Designing a helical minibinder for ZapA

ZapA is a bacterial cell division protein, and the version targeted here comes from Pseudomonadota. The site is mostly helical, with leucines, valines and alanines set among charged side chains.

Target sequence: MPLVNVMVNGRAYTIACDEGEEEHLKGLAAQVDLKAREVLSSVGQVGDARMMLMAALLMADEHQEMSGKIAAGSVSEGEKKSLHLRAEEAESTAADALESAAKRLEDIAARLAHA

Starting binder, 79 residues long: SGEEKEKLKEGIKDFEKQVKILKKGIRRFKKALRRMKAQGGKATEEERKKPKRTLLILIMFFLMLTRDAQILIRLVKAQ

The two are predicted to dock like this:
Amino acid sequence: MPLVNVMVNGRAYTIACDEGEEEHLKGLAAQVDLKAREVLSSVGQVGDARMMLMAALLMADEHQEMSGKIAAGSVSEGEKKSLHLRAEEAESTAADALESAAKRLEDIAARLAHA
Amino acid sequence: SGEEKEKLKEGIKDFEKQVKILKKGIRRFKKALRRMKAQGGKATEEERKKPKRTLLILIMFFLMLTRDAQILIRLVKAQ
């Protein structure tokens, strides 16, 4: 049974695979690594478990998005621009809410440190 | 036990660090949104997808930290 070495988020893993599937598995690991790098660039190093979970969730979200596109009709360039602008406004509002919520987590951290 | 108290203090310290990382990530995301708005549609289609993905990552991280906070609160109360 062949063994293949893959790198994800800077860590090496040795995985047993079927004969002839070594390159395929390396390709899959490279896709996982790309998502892990996306998490790293967005938030930084948060620990291996959180990194892998977030990478997996990004891949799952991408898979669901592809399924949703099957149902979508065509959209003009003007409609695309309008939708992206509205999405940016919603994203800005969500970021402000997250900032307020993160401040509350910071307050909790301070109280825990004094406990 | 003393070992359990020391592990708890290490967990609290890690939680503080992770909250700071989350806050920094949110600030960087807000800066990226302002830059994209200033570009006025010059961004590529792939660049326009990145804010959605970054927001998802930040929400996931926040939710994980919220659960960590709940666990730490319970452990502190059990001491």

The binder has two helices. The first runs along ZapA from Glu91 to Ala113, while the second touches both that stretch and another, from around Glu38 to Glu65. Every structure and binding outcome here comes from prediction, and none has been measured. Each design adds mutations to the baseline, the best binder so far, and is compared with it.

L55D+F61E causes a large predicted loss of binding. In the baseline, the binder's Leu55 rests against ZapA's Glu91 and Ala94, and its Phe61 against ZapA's Val43, Val46 and Arg50. The mutant cannot be placed on the target with confidence, so its contacts are unknown. Burying negative charges against largely nonpolar surfaces is a likely cost, though either mutation could be the main cause.

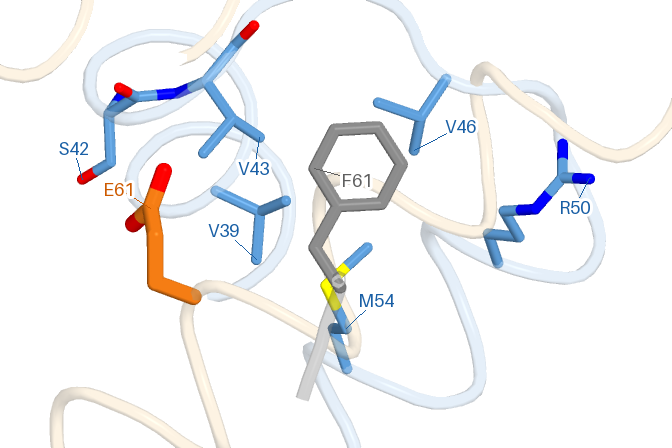
F61E, laid onto the baseline's pose near ZapA's Val43, Val46 and Arg50, with the old side chain gray, the new one orange and target residues blue. These views use one predicted model apiece and draw its polar contacts as dashes; a bond that most other predictions lack is treated as absent in the text.

With I12F+F15Y, predicted binding is reduced. The binder's Ile12 touches ZapA's Leu112 and Ala113, whereas Phe12 reaches only Leu112. Tyr15 adds a hydrogen bond to the backbone of ZapA's Leu105 but gives up the contact Phe15 makes with Leu112. The binder's Leu72 loses Leu112 too, suggesting that the new bond does not repay the disturbed packing.

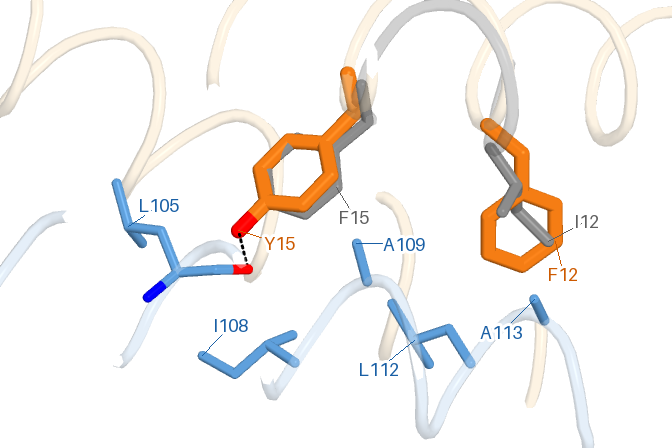
I12F and F15Y beside ZapA's Leu105, Ala109, Leu112 and Ala113.

Predicted affinity falls with F29G+I59L. The binder's Phe29 lies against ZapA's Ala95, while glycine makes no lasting contact there. Position 59 only grazes ZapA's Leu98 with either side chain. That makes glycine the likelier culprit, since it both removes a packing surface and tends to loosen a helix.

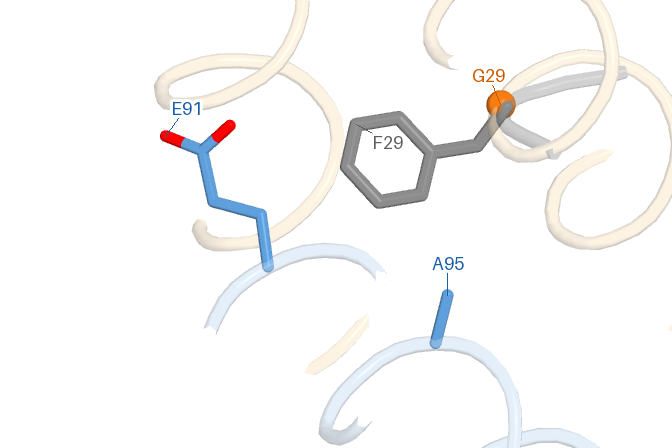
F29G near ZapA's Glu91 and Ala95.

F29L+L58K leaves predicted binding essentially unchanged, and the baseline stays. The binder's Leu29 just brushes ZapA's Ala95, so a full aromatic contact seems dispensable. At binder position 58, lysine trades leucine's packing on ZapA's Val43 for a hydrogen bond to the backbone of Ser42. Both changes may be harmless, or they may offset each other.

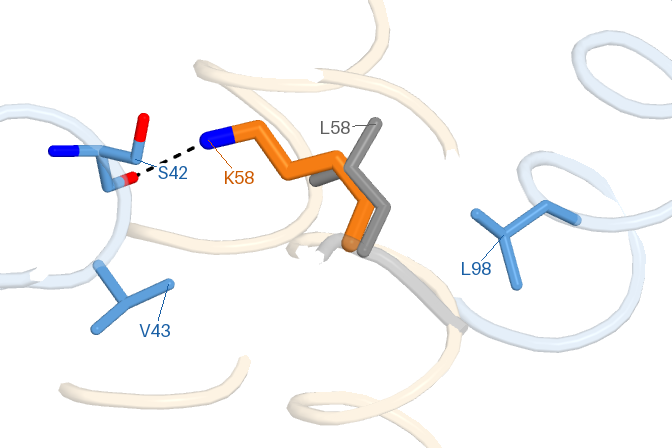
L58K with ZapA's Ser42, Val43 and Leu98.

F29R+L72F brings a predicted loss. The binder's Arg29 forms a salt bridge with ZapA's Glu91 in place of the Ala95 contact, and Phe72 meets ZapA's Leu112 just as Leu72 does. The contacts give no clear explanation. Position 29 may prefer a hydrophobic side chain, as the glycine and leucine designs also suggest, but Phe72 could share the blame.

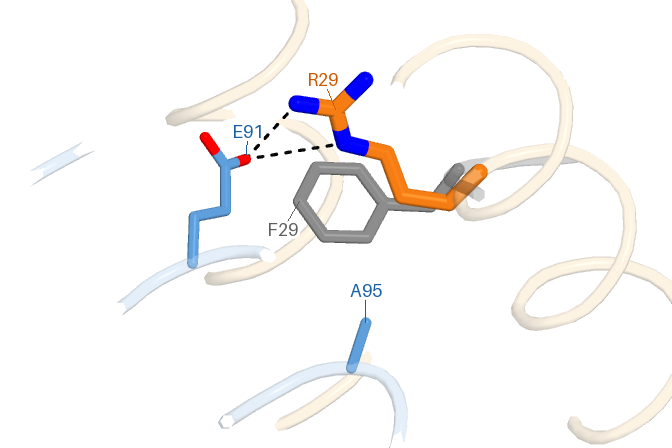
F29R near ZapA's Glu91 and Ala95.

M36N+M64I makes no appreciable difference to predicted affinity and is set aside. The binder's Met36 has only a glancing contact with ZapA's Glu88, which asparagine gives up. Ile64 sits against the same target residues as Met64, namely Arg50, Leu53 and Met54, so this patch appears to accept more than one hydrophobic shape.

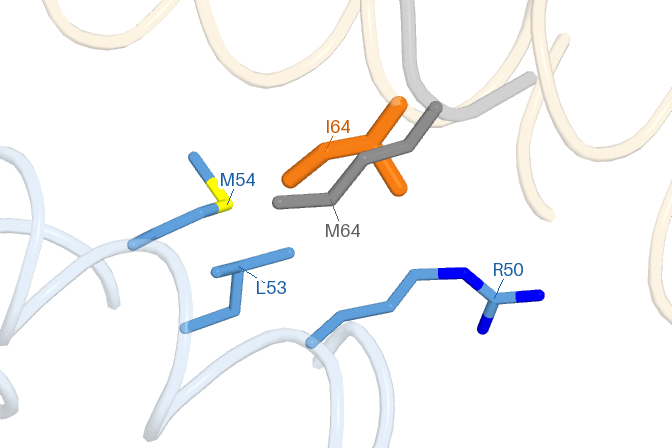
M64I against ZapA's Arg50, Leu53 and Met54.

K52R+M64F improves predicted binding and becomes the baseline. The binder's Lys52 has a salt bridge with ZapA's Glu65 and a backbone hydrogen bond involving Glu91, while Arg52 pairs with ZapA's Asp61. Phe64 keeps the target contacts with Arg50, Leu53 and Met54. Arginine's broad charged tip may suit the acidic patch, and a ring may cover the neighboring surface more fully, but the two effects cannot be separated.

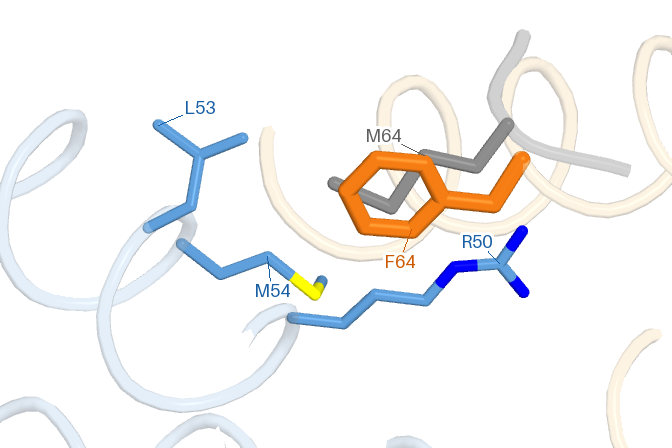
M64F against ZapA's Arg50, Leu53 and Met54.

Predicted affinity drops sharply with L65F+A69V. The binder's Leu65 and Ala69 barely reach the target, near Leu105 and Ile108. Phe65 now packs against ZapA's Leu105, while Val69 remains marginal. These contacts do not account for so large a loss. One possibility is that two larger side chains crowd the space between the binder's helices and ZapA.

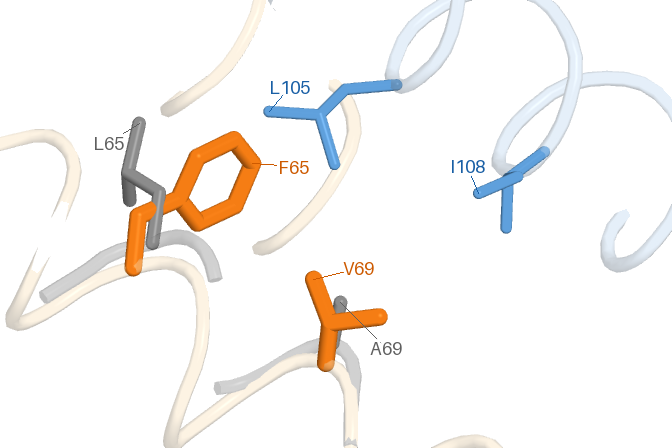
L65F and A69V near ZapA's Leu105 and Ile108.

Predicted binding holds steady with K50E+L65A, so the baseline remains. Reversing the charge at binder position 50 removes only a faint contact with ZapA's Glu38. Ala65, like the leucine it replaces, skims ZapA's Leu105. Position 65 therefore seems to have little need for bulk.

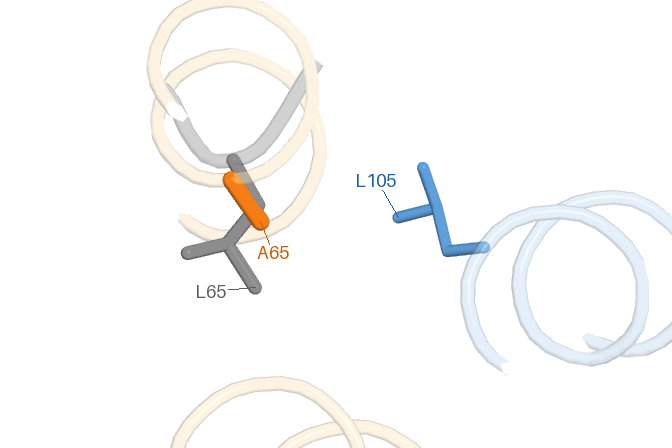
L65A near ZapA's Leu105.

For P51L+L55P, predicted binding is reduced. Binder position 51 hardly touches ZapA's Glu91 before or after. Pro55, however, loses leucine's packing on ZapA's Glu91 and Ala94, and the binder's Arg52 no longer pairs with the target's Asp61. Proline cannot donate a backbone hydrogen bond, so moving it deeper into the helix plausibly distorts this part of the interface.

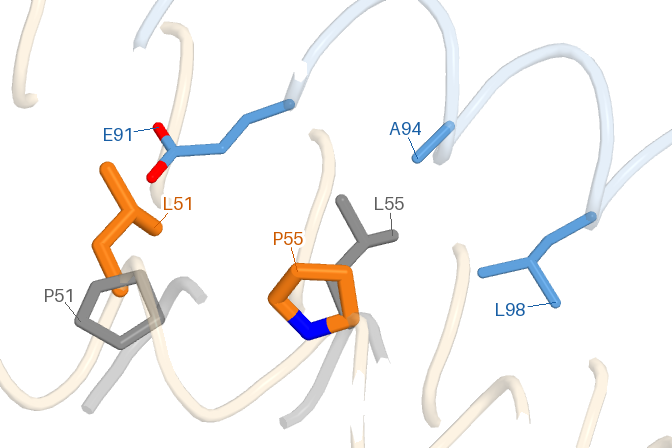
P51L and L55P near ZapA's Glu91, Ala94 and Leu98.

R52K+D68K gives a predicted loss. The binder's Arg52 and Asp68 form salt bridges with ZapA's Asp61 and Arg50, respectively. Both bridges disappear, and the binder shifts on the target. Lys52 is also present in the starting design, where it does form a salt bridge, so the new positive charge near ZapA's Arg50 is a reasonable suspect. The reversion may contribute as well.

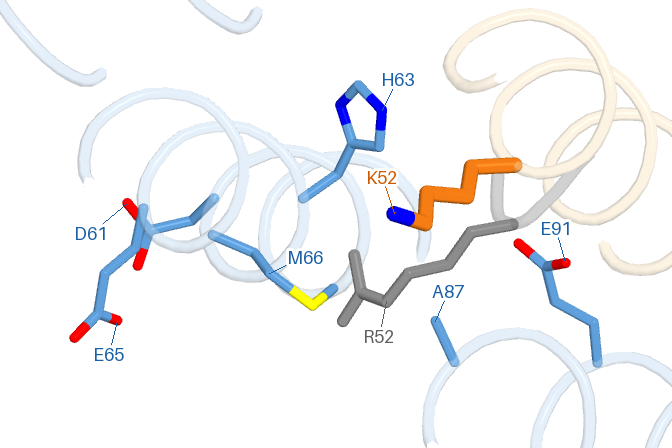
R52K with ZapA's Asp61, His63, Glu65 and Glu91.

Predicted affinity rises with I59K+F61Q, and both mutations are carried forward. The binder's Lys59 packs against ZapA's Leu98, which Ile59 scarcely reaches, presumably using the long hydrocarbon part of its side chain. Gln61 keeps phenylalanine's contact with ZapA's Val43 but loses Val46. Evidently the ring is not essential, and neutral glutamine may be easier to accommodate than the glutamate tried earlier. Neither mutation can be credited alone.

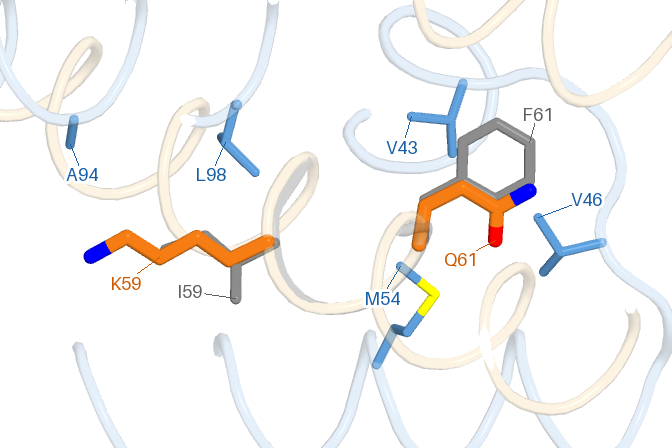
I59K and F61Q with ZapA's Val43, Val46 and Leu98.

R53A+I73T leaves predicted binding about where it is and is not kept. The binder's Ala53 gives up arginine's packing and salt bridge with ZapA's Glu38, while position 73 stays at the fringe of ZapA's Ile108 and Leu112. This bridge may be worth little, or a new one between the binder's Arg48 and ZapA's Glu91 may compensate.

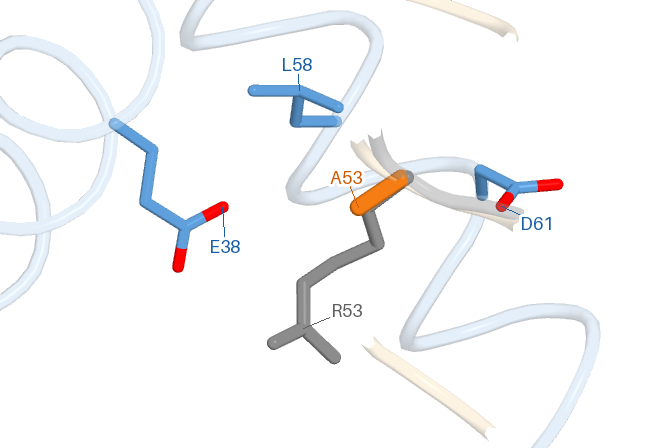
R53A near ZapA's Glu38, Leu58 and Asp61.

I57Y+M60Y produces a steep predicted loss. The binder's Ile57 nestles among ZapA's Glu38, Val39, Ser42, Val43 and Leu58. Tyr57 hydrogen-bonds to Glu38 but loses both valines. Tyr60 retains methionine's contacts with ZapA's Met54 and Leu57. The likely reading is that this hydrophobic pocket fits compact or flexible side chains better than rigid, polar-tipped rings, though either tyrosine could dominate.

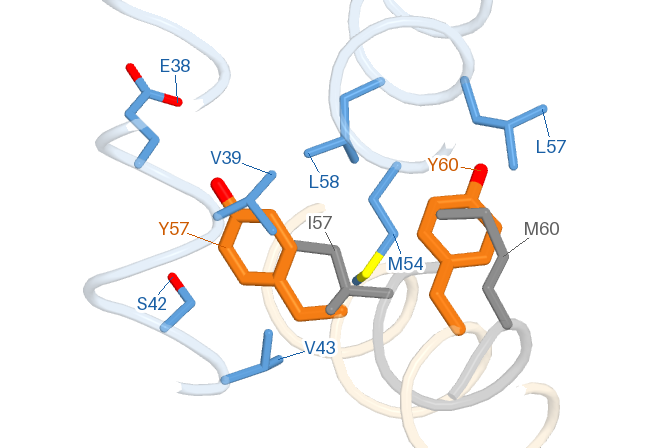
I57Y and M60Y among ZapA's Glu38, Val39, Val43, Met54, Leu57 and Leu58.

I21N+L33I yields a predicted gain and becomes the baseline. The binder's Asn21 gives up isoleucine's packing on ZapA's Val43, and Ile33 meets ZapA's Glu91 and Ser92 as leucine does, so the direct contacts do not explain the gain. Nearby, the binder's Phe29 picks up ZapA's Glu91, its Lys37 pairs with Glu89, and its Ala43 forms a backbone hydrogen bond with His84. This end of the binder may simply sit better, although Lys59 loses its packing on ZapA's Leu98.

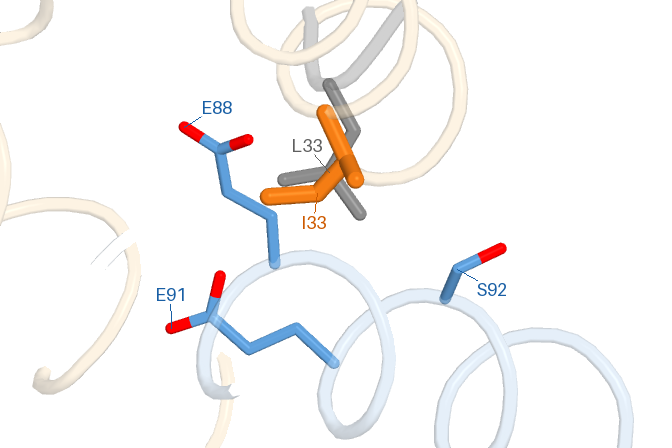
L33I beside ZapA's Glu88, Glu91 and Ser92.

With K30P+V76R, predicted affinity falls. The binder's Lys30 packs on ZapA's Ala95 and forms salt bridges with Asp96 and Glu99. Proline loses the bridges and may bend the helix. Arg76 keeps valine's contact with ZapA's Leu112, reaches Ala115 and hydrogen-bonds to the Leu112 backbone. Those additions apparently cannot offset the disruption around binder position 30.

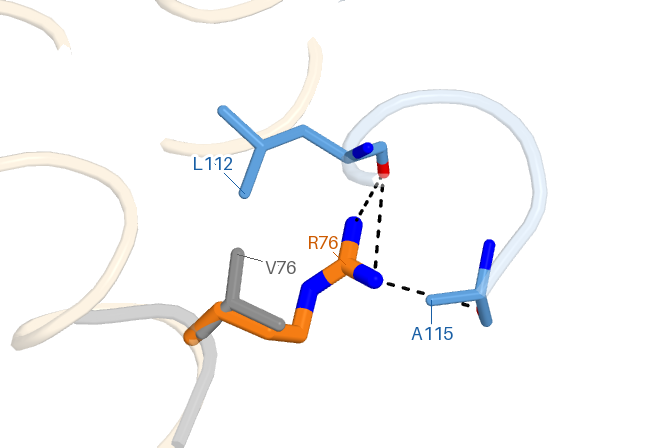
V76R beside ZapA's Leu112 and Ala115.

Predicted binding is effectively unchanged by E16D+Q61L, and the baseline stands. The binder's Asp16 touches ZapA's Ala109 as glutamate does, and Leu61 touches ZapA's Val43 as glutamine does. Position 61 thus appears to accept a medium-sized neutral side chain, whether polar or hydrophobic.

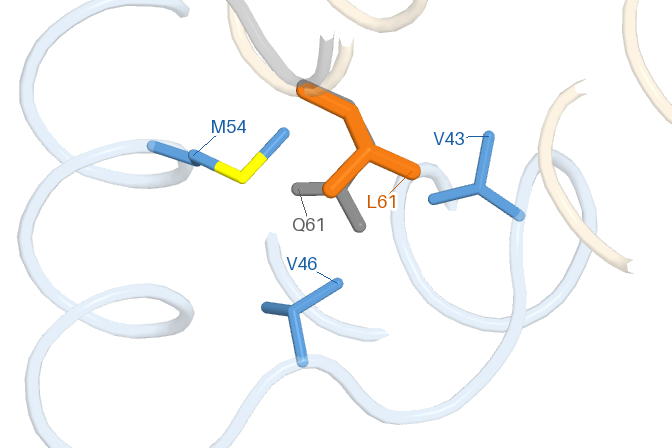
Q61L near ZapA's Val43, Val46 and Met54.

The best design overall carries I21N+L33I+K52R+I59K+F61Q+M64F. Its predicted binding is far better than that of the starting design, and its interface is modelled with confidence.

Final binder: SGEEKEKLKEGIKDFEKQVKNLKKGIRRFKKAIRRMKAQGGKATEEERKKPRRTLLILKMQFLFLTRDAQILIRLVKAQ

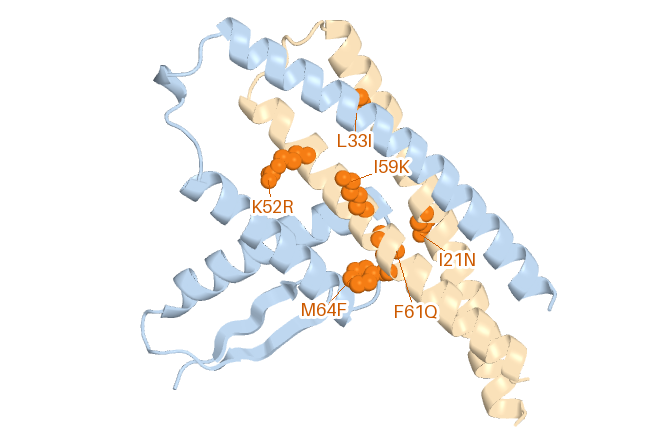
The final complex, with ZapA pale blue, the binder pale orange and side chains that differ from the start shown as orange spheres.

Since the mutations come in pairs, lessons about single positions remain inferences. The predictions favor a binder that covers two hydrophobic areas of ZapA. Against the target's stretch from Val39 to Leu58, they favor compact Ile57, flexible Met60, a hydrophobic residue such as Phe64 and an uncharged residue at 61. Along the target's helix from Glu91 to Ala113, the best design uses Ile12, Phe15, Val19, Ile26, Phe29, Ile33, Leu55, Phe62 and Leu72, although Val19, Ile26 and Phe62 are never varied.

Around that packing, the predictions favor complementary charges: the binder's Arg52 facing ZapA's Asp61 and Glu65, Lys30 facing Asp96 and Glu99, and Asp68 facing Arg50. They disfavor acids at binder positions 55 and 61, tyrosines at 57 and 60, extra bulk at 65 and 69, and new prolines or glycine within the helices. An added hydrogen bond or salt bridge brings no predicted gain in the designs that give up hydrophobic packing at the same position to make it.